Target, the type II toxin-antitoxin system MqsA family antitoxin from Candidatus Accumulibacter (possibly a single domain): MKCPICRHGETRPGAVTVPLECGGMTIVFREVPALVCENCGEAFHDEAVTASLLKQAEQAAAAGVEIDVRRFAVAA

Starting antibody Fv, with VH and VL each numbered sequentially: VH: EVQLVESGGGLVQPGGSLRLSCAASGFDFASSFIHWVRQAPGKGLEWVAYIKADRGVISYADSVKGRFTISADTSKNTAYLQMNSLRAEDTAVYYCARFIEPIGGLWVDSSGPGFAYWGQGTLVTVSS VL: DIQMTQSPSSLSASVGDRVTITCRASQSISNYLAWYQQKPGKAPKLLIYSTSILQSGVPSRFSGSRSGTDFTLTISSLQPEDFATYYCQQNGVLPDTFGQGTKVEIK

Folding the sequences together gives this model.
């Protein structure tokens, strides 16, 4: 798709590292599936991936995690 | 806290030059788009240019191409707008602006941006 | 360039009124539309992005909707602090373009 941020590049399948902060916690997900703009490098995730990341971050914060690094795993 | 502070505005004659600065803090400057948007007195808003410093990605409005140059110094977290060959119609308040961070810092395929962060503006007056 | 035709250019309203402002895009812009509020001497303030998503800290009386290339900002019950100029912006296609503004004045 045409990149909605730079409005010049096309996005291509890729994987990116996603750092999230939630309630004073930091969690970093490695190798998250994304569409990555070939021009500006902005990354876009589908709603299912985004929902999974946010849910995992919320669960980690509720469990008292303060910092973590994970490889992204597709829910079975 | 995200902050954007413009400086460098002033009075200049037609054909003159001026450099605006946008000092940024509270976010990763090098990986973010910094935009310039201007507003002529009593008029609406006009997008001027953007830069993303880490990729060297730059774009300009047709009305300023060839006359304006956008640049960045990542060691100072500052974007610049070099304005040459100024015209009366360039008279405006110049804002630097940054898009909203999307949900949790993540862009989704279907979401669009919006300028959530603006500086206070700096006035450029081009008059003889 | 995509033209954004905003209407009305001005309106007068009373506190408590329902206010509707419309923008029409000259071609399809998908959901890539934002709404801003601007008061004299101030920078614009983002109200709504992606057509209908309310920016954090913006009161729920503001809402946005779309029908094709027609976009609407609604203020369900106008408050004294809402007297300002409102702009729509398309950000789907460069250059980003803005409507000419709607000034909302006290009746």
């Amino acid at each position: 798709m045409k990149c909605p941020i730079c409005r010049h590049g096309e996005t291509r399948p890729g994987a990116v590292t996603v750092p999230l902060e939630c309630g004073g916690m930091t969690i970093v997900f490695r190798e998250v599936p994304a569409l990555v703009c070939e021009n500006c490098g902005e990354a876009f995730h589908d709603e299912a991936v985004t929902a999974s990341l946010l849910k995992q971050a919320e669960q980690a914060a509720a469990a008292g995690v303060e910092i973590d690094v994970r490889r992204f795993a597709v829910a079975a | 806290e995200v902050q954007l502070v413009e400086s460098g505005g002033g009075l200049v004659q037609p054909g003159g030059s001026l450099r605006l600065s946008c000092a940024a803090s509270g976010f990763d400057f090098a990986s973010s788009f910094i935009h310039w948007v201007r507003q002529a007195p009593g008029k609406g808003l006009e997008w001027v240019a953007y830069i993303k410093a880490d990729r060297g990605v730059i774009s300009y409005a047709d009305s300023v191409k060839g006359r304006f140059t956008i640049s960045a110094d990542t060691s100072k977290n500052t974007a610049y707008l070099q304005m040459n060959s100024l015209r009366a119609e360039d008279t405006a308040v110049y804002y630097c602006a940054r898009f909203i961070e999307p949900i949790g810092g993540l862009w989704v395929d279907s979401s669009g941006p919006g300028f959530a962060y603006w500086g206070q503006g700096t006035l450029v007056t081009v008059s003889s | 360039d995509i033209q954004m035709t905003q209407s009305p250019s001005s309106l007068s309203a009373s506190v408590g009124d329902r206010v509707t402002i419309t923008c029409r895009a000259s071609q399809s812009i998908s959901n890539y539309l934002a709404w801003y509020q601007q008061k004299p001497g101030k920078a614009p303030k983002l109200l709504i992005y992606s057509t209908s998503i309310l920016q954090s800290g913006v009161p729920s009386r503001f809402s946005g909707s779309r029908s094709g290339t027609d976009f609407t900002l609604t203020i369900s019950s106008l408050q004294p602090e809402d007297f300002a100029t409102y702009y729509c912006q398309q950000n789907g296609v460069l250059p980003d373009t803005f409507g000419q503004g709607t000034k909302v004045e006290i009746k």

All structures and outcomes described here were computed, and none was measured in an experiment.

## Variant 1

VH F33M with VL D96Y was predicted to destabilize the complex severely. In the starting design, VH Phe33 lay against target Ile5, Cys6, Cys40 and Glu42, while VL Asp96 formed a salt bridge with target Arg7. The variant could not be placed reliably on the target. Losing a flat packing surface, a complementary charge or both may have been responsible, and the starting design remained the incumbent.

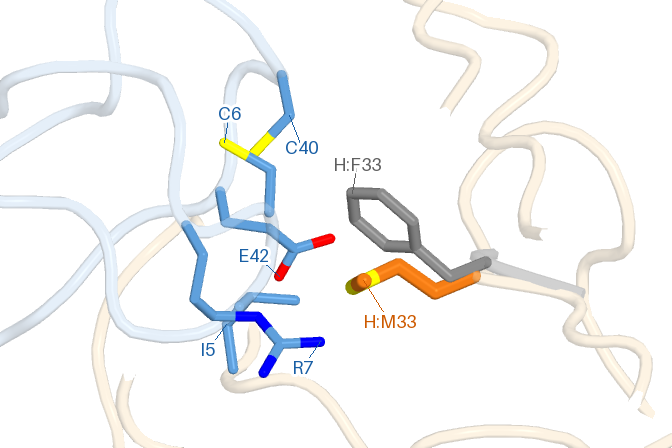
VH F33M overlaid on the earlier pose, with the old side chain gray, the new one orange, and target Ile5, Cys6, Arg7, Cys40 and Glu42 blue. Throughout, dashed lines are the polar contacts of just the one model drawn; a bond that most other predictions lack is treated as absent in the text.

## Variant 2

Predicted affinity fell with VH V108I, VL Y32L and VL D96S. VH Ile108 rested on target Glu47 and Thr50, where valine had only grazed His45 and Thr50. However, VL Leu32 scarcely reached target Pro4, which the tyrosine had covered, and VL Ser96 lost the salt bridge to target Arg7. The VL losses probably outweighed the added VH packing.

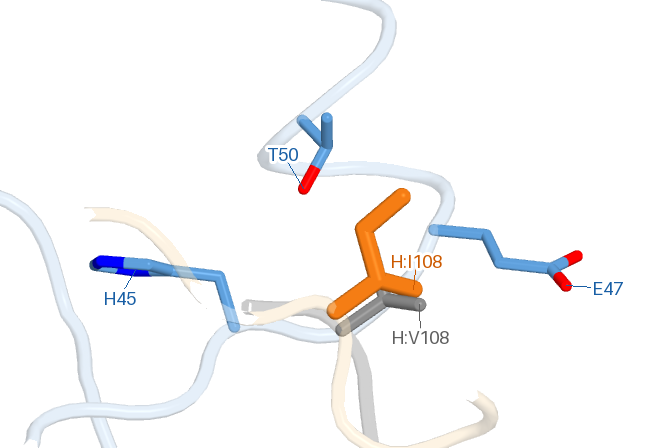
VH V108I beside target His45, Glu47 and Thr50.

## Variant 3

The pair VH F33I and V108A was inferior by the score. VH Ile33 still met target Ile5 and Cys6 but no longer reached Cys40 or Glu42, suggesting that a shorter, branched side chain could not span the patch as the ring had. VH Ala108 stayed marginal, near target Phe44 and His45, and VH Pro113 lost its contact with target Ile5.

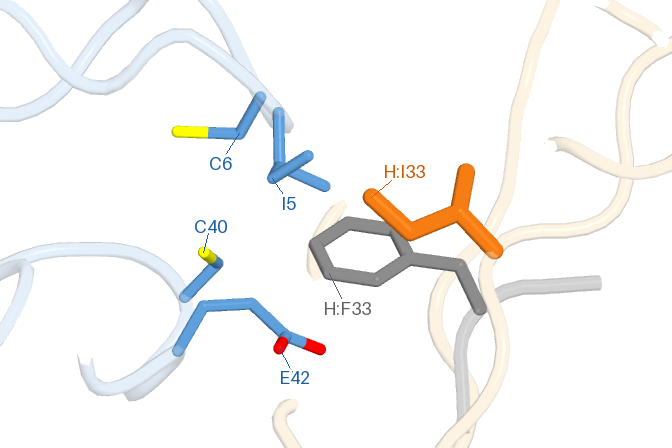
VH F33I with target Ile5, Cys6, Cys40 and Glu42.

## Variant 4

Combining VH W107I with VL Y32W was expected to hurt binding. VH Ile107 kept the tryptophan's packing against target Ile5 and Phe44 and its backbone hydrogen bond with His45. Smaller and lacking the indole NH, it lost both the packing and the hydrogen bond to target Glu42. VH Ser59 also lost its bond to target His8. VL Trp32 covered target Pro4 as tyrosine had, so the contacts pointed more toward the VH replacement.

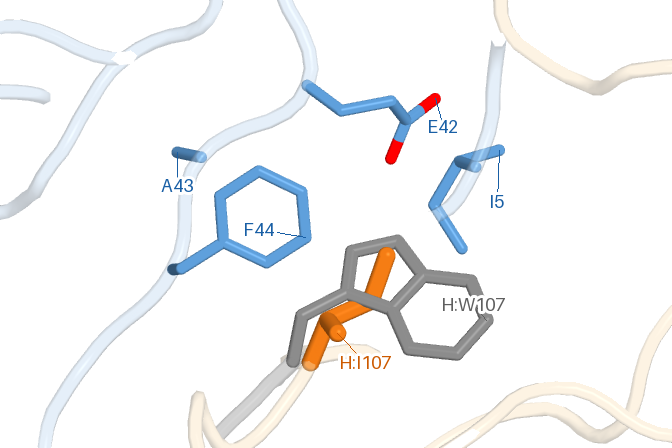
VH W107I among target Ile5, Glu42, Ala43 and Phe44.

## Variant 5

VH E101D and VL G92D left predicted affinity about level, and neither was carried forward. VH position 101 had no lasting target contact with either acid. VL Asp92 gained a salt bridge and a backbone hydrogen bond to target Lys2, where glycine had merely brushed Arg7, and VH Phe99 picked up target Arg7. Losses in CDR-H3 may have cancelled these gains: VH Leu106 left target His45, and VH Trp107 lost its hydrogen bonds to target Glu42 and His45.

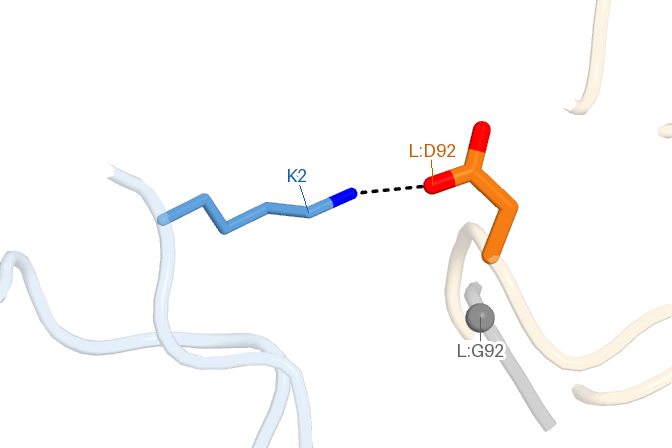
VL G92D next to target Lys2.

## Variant 6

With VH Y50K, G104R and L106P, predicted affinity fell sharply. VH Tyr50 had leaned on target Cys6 and bonded to its backbone, VH Gly104 had skimmed target Leu20, and VH Leu106 had nestled against target Val18, His45 and Thr50. No dependable pose emerged. The replacements removed two packing side chains and put a charge near a nonpolar residue, any of which could have been costly.

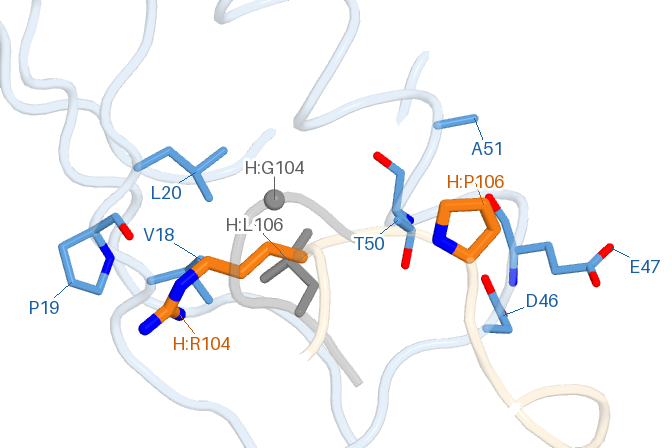
VH L106P and G104R overlaid on the earlier pose, near target Val18, Leu20, Glu47 and Thr50.

## Variant 7

VH F33Y together with R55N was far inferior by the score. In the incumbent, both VH Phe33 and VH Arg55 touched target Cys40, with the ring also covering Ile5, Cys6 and Glu42. The variant added a hydroxyl at one site and a shorter, neutral amide at the other. Its placement was too uncertain for contacts to explain so large a drop.

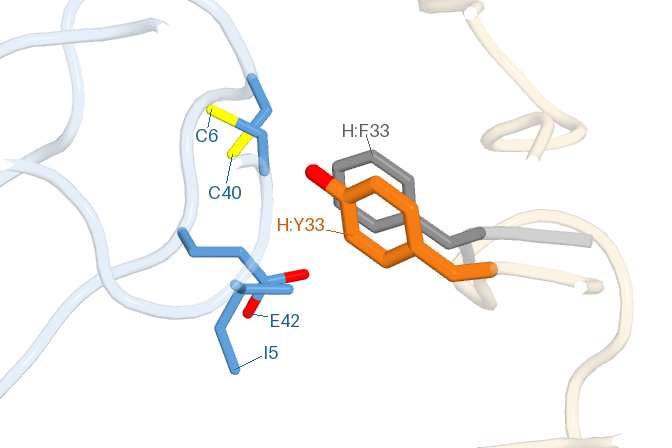
VH F33Y near target Ile5, Cys6, Cys40 and Glu42.

## Variant 8

The replacements VH F33D, VH R55D and VL Y32L were predicted to destabilize the complex greatly. They removed the rings lying on target Pro4, Ile5 and Cys6, along with the arginine on Cys40, and no convincing binding mode remained. Aspartate at VH 33 was probably a poor match, since it would bring a charge onto a largely nonpolar patch beside the like-charged target Glu42.

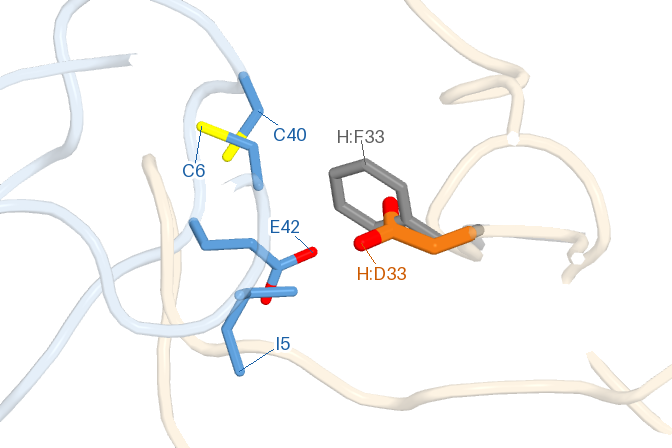
VH F33D overlaid on the earlier pose, with target Ile5, Cys6, Cys40 and Glu42.

## Variant 9

VH F99W plus G104H roughly tied with the incumbent by the score and was set aside. VH His104 reached target Leu20 and Leu54, where glycine had offered almost nothing. The bulkier VH Trp99, however, only grazed target Ile5 and Arg7, whereas phenylalanine had sat against Ile5, and VH Pro113 also came off that residue. Packing gained at one site seemed to be given back at the other.

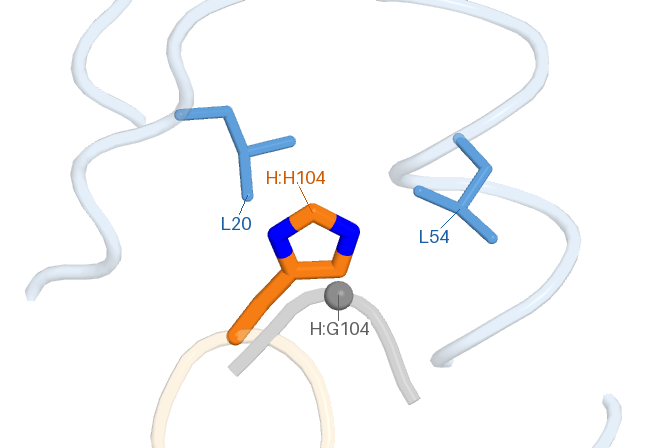
VH G104H beside target Leu20 and Leu54.

## Variant 10

Predicted affinity hardly moved with VH F33Y and R55Y, so the incumbent stood. VH Tyr33 retained the phenylalanine's partners, and VH Tyr55 extended from target Cys40 to Gly41. VH Lys52 gained packing and a salt bridge with target Glu42, while VH Ser59 lost its bond to target His8. Only VH position 55 distinguished this from variant 7, so tyrosine at VH 33 could be tolerated, depending on its neighbor.

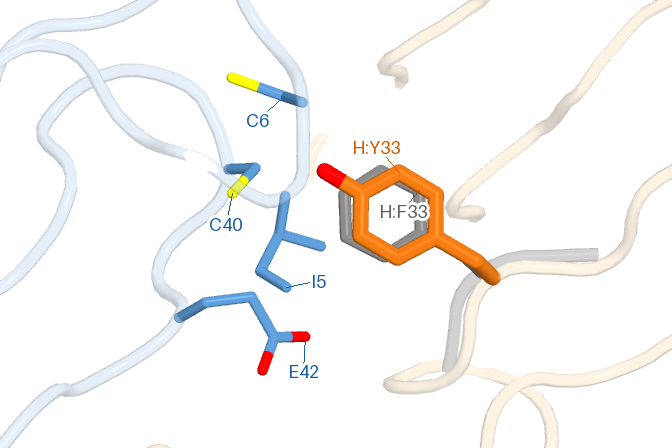
VH F33Y against target Ile5, Cys6, Cys40 and Glu42.

## Variant 11

VH R55Y paired with V57Y was expected to hurt binding badly. VH Arg55 had contacted target Cys40, and the compact VH Val57 had fitted against target Asn39 and Cys40. The variant gave no trustworthy pose. Because VH Tyr55 had been tolerated in variant 10, crowding from the ring at VH 57, alone or with the other tyrosine, was a plausible cause.

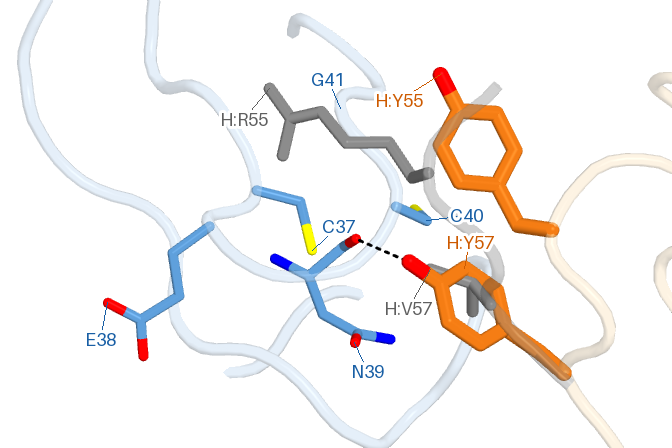
VH V57Y and R55Y along the target segment from Cys37 to Gly41.

## Variant 12

A steep fall in predicted affinity followed VH Y50R, VL L94Y and VL D96E. The original residues had gripped one target loop: VH Tyr50 at Cys6, VL Leu94 at Arg7 and His8, and VL Asp96 at Arg7. New contacts could not be assigned with confidence. An arginine near target Arg7 might have been repelled, and the larger VL side chains might have disturbed the salt bridge despite the conserved negative charge.

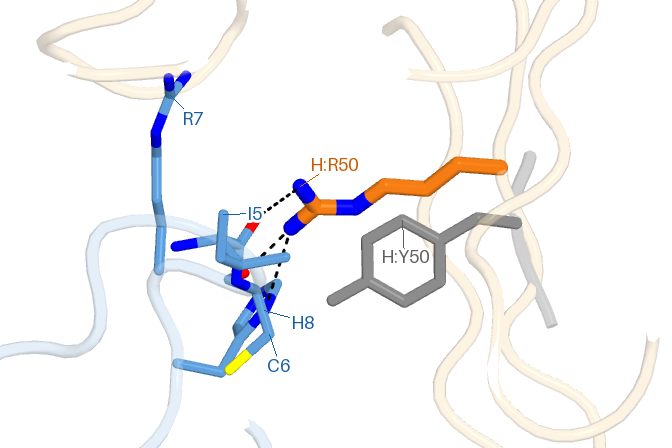
VH Y50R by target Ile5, Cys6, Arg7 and His8.

## Variant 13

VH F33M with VL Y32W was predicted to destabilize the complex. Like isoleucine before it, VH Met33 held target Ile5 and Cys6 but lost Cys40 and Glu42, although VH Lys52 now touched the latter. VL Trp32 again preserved the contact with target Pro4. This fitted a preference for a ring at VH 33, but VL Y32W had also been present in variant 4 and could have shared the blame.

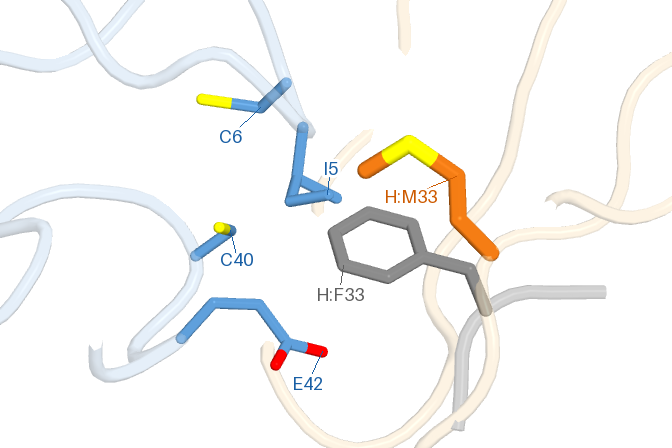
VH F33M facing target Ile5, Cys6, Cys40 and Glu42.

## Variant 14

VH I103P with S111L was superior by the score and became the incumbent. VH Pro103 only skimmed target Leu54, as isoleucine had, and VH position 111 made no lasting contact before or after. Elsewhere, VH Leu106 gained target Leu54 and VH Asp109 gained target Met1, while VH Phe33 lost target Glu42. The replaced residues' own contacts did not explain the improvement. Proline restricts the backbone, so a change in the shape of CDR-H3 was one possibility.

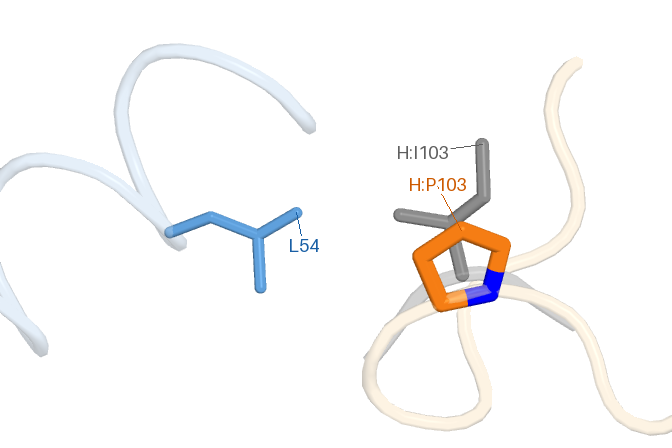
VH I103P near target Leu54.

## Variant 15

Predicted affinity rose with VH D109I, VH S110G and VL G92D, and all three were carried forward. VH Ile109 kept the aspartate's contact with target Met1 and its backbone bond with His45, while adding packing against target Leu35, Phe44, His45 and Asp46. A hydrocarbon side chain plausibly suited this partly nonpolar site, with its acidic neighbor, better than a carboxylate. VH Gly110 gave up the serine's faint contact with target Glu47, and VL Asp92 again formed a salt bridge and backbone hydrogen bond with target Lys2. The individual contributions were not separated.

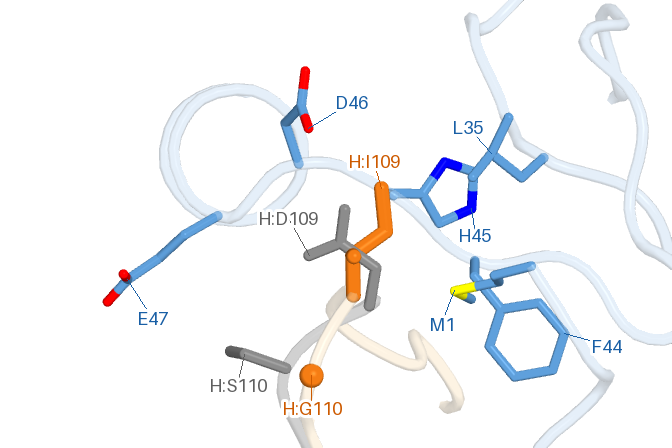
VH D109I and S110G with target Met1, Leu35, Phe44, His45, Asp46 and Glu47.

## Variant 16

VH R55T, V57T and P113F were expected to hurt binding considerably and were dropped. Both threonines still touched target Cys40, but target Asn39 lost the backbone hydrogen bond it had by then acquired from VH Arg55, as well as its packing with VH Val57. VH Phe113 added target Pro4 to the proline's contact with Ile5. VH Lys52 traded packing on target Cys40 for a salt bridge to Glu42, which also regained its bond from VH Trp107. These mixed changes did not account for the size of the fall.

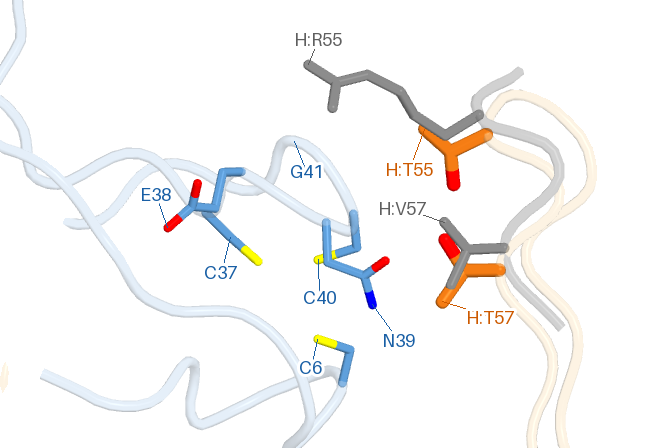
VH R55T and V57T near target Cys6 and the segment from Cys37 to Gly41.

## Variant 17

VH F99L and VL D92Q were predicted to be roughly neutral, leaving the incumbent in place. VH Leu99 barely reached target Ile5, and VL Gln92 gave up both interactions with target Lys2 for a slight touch on Arg7. VH Leu106 also lost a contact with target Leu20. Target Glu42 regained VH Phe33 packing and the VH Trp107 hydrogen bond, which may have compensated. As in variant 5, the Lys2 salt bridge did not appear decisive.

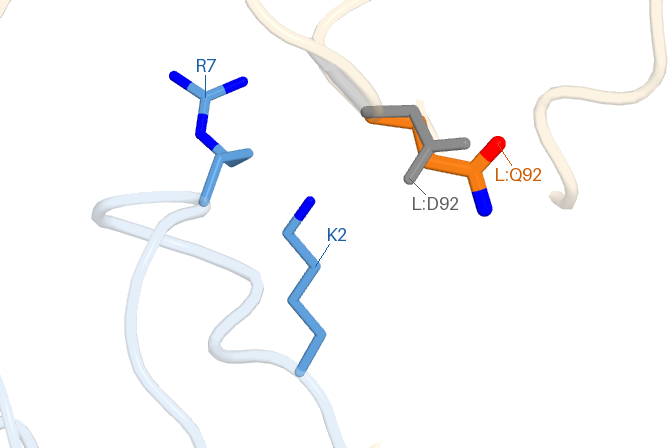
VL D92Q with target Lys2 and Arg7.

## Variant 18

VH R55G with I100H was predicted to stabilize the complex, and this variant took over as incumbent. VH Gly55 surrendered the arginine's packing on target Cys40 and its bond to the Asn39 backbone, while VH position 100 had no persistent contact in either form. Target Glu42 recovered its contacts with VH Phe33 and Trp107, although VH Lys52 stopped packing against target Cys40 and VH Leu106 left target Leu20. Glycine may have relaxed CDR-H2, or histidine may have adjusted CDR-H3, but the contacts gave no clear explanation.

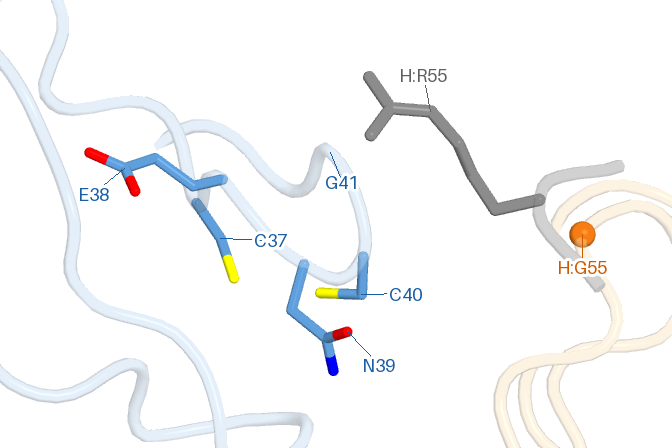
VH R55G beside the target segment from Cys37 to Gly41.

## Final design and target preferences

Variant 18 was the best overall and far superior to the start by the score. It carried VH R55G, I100H, I103P, D109I, S110G and S111L, plus VL G92D, and its interface was predicted with confidence.

Final sequence: VH: EVQLVESGGGLVQPGGSLRLSCAASGFDFASSFIHWVRQAPGKGLEWVAYIKADGGVISYADSVKGRFTISADTSKNTAYLQMNSLRAEDTAVYYCARFHEPPGGLWVIGLGPGFAYWGQGTLVTVSS VL: DIQMTQSPSSLSASVGDRVTITCRASQSISNYLAWYQQKPGKAPKLLIYSTSILQSGVPSRFSGSRSGTDFTLTISSLQPEDFATYYCQQNDVLPDTFGQGTKVEIK

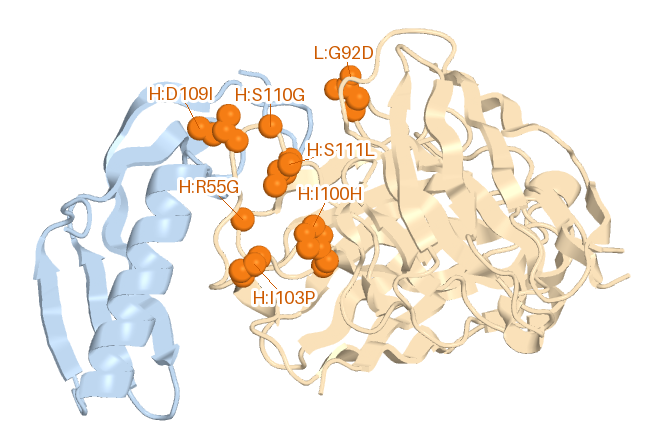
The whole final complex, with the target pale blue, the binder pale orange and side chains that differ from the start as orange spheres.

The predictions favored an aromatic ring at VH 33 spanning target Ile5, Cys6 and Cys40, with VH Phe99, Trp107 and Pro113 also gathered around Ile5 and VL Tyr32 on target Pro4. In CDR-H3, they favored backbone hydrogen bonds from VH 107 and 109 to target His45, surrounded by hydrophobic side chains. These were VH Leu106 against target Val18, Leu53 and Leu54, VH Ile109 against target Met1, Leu35 and Phe44, and VH Trp107, whose indole could also bond to target Glu42.

Every improved design retained VH Tyr50 at target Cys6, the compact VH Val57 at target Asn39 and Cys40, and VL Leu94 and Asp96 at target Arg7. An acid at VL 92 complemented target Lys2 but seemed optional, and VH 55 needed no side chain. Positions with little direct contact were also worth varying.

The predictions disfavored variants with aliphatic or acidic residues at VH 33, positive charge at VH 50, tyrosine or threonine at VH 57, proline at VH 106, isoleucine at VH 107, or any tested replacement of VL Asp96. Each of these came with other replacements, so the best-supported preferences were the recurring ones: a ring at VH 33 and an aspartate facing target Arg7.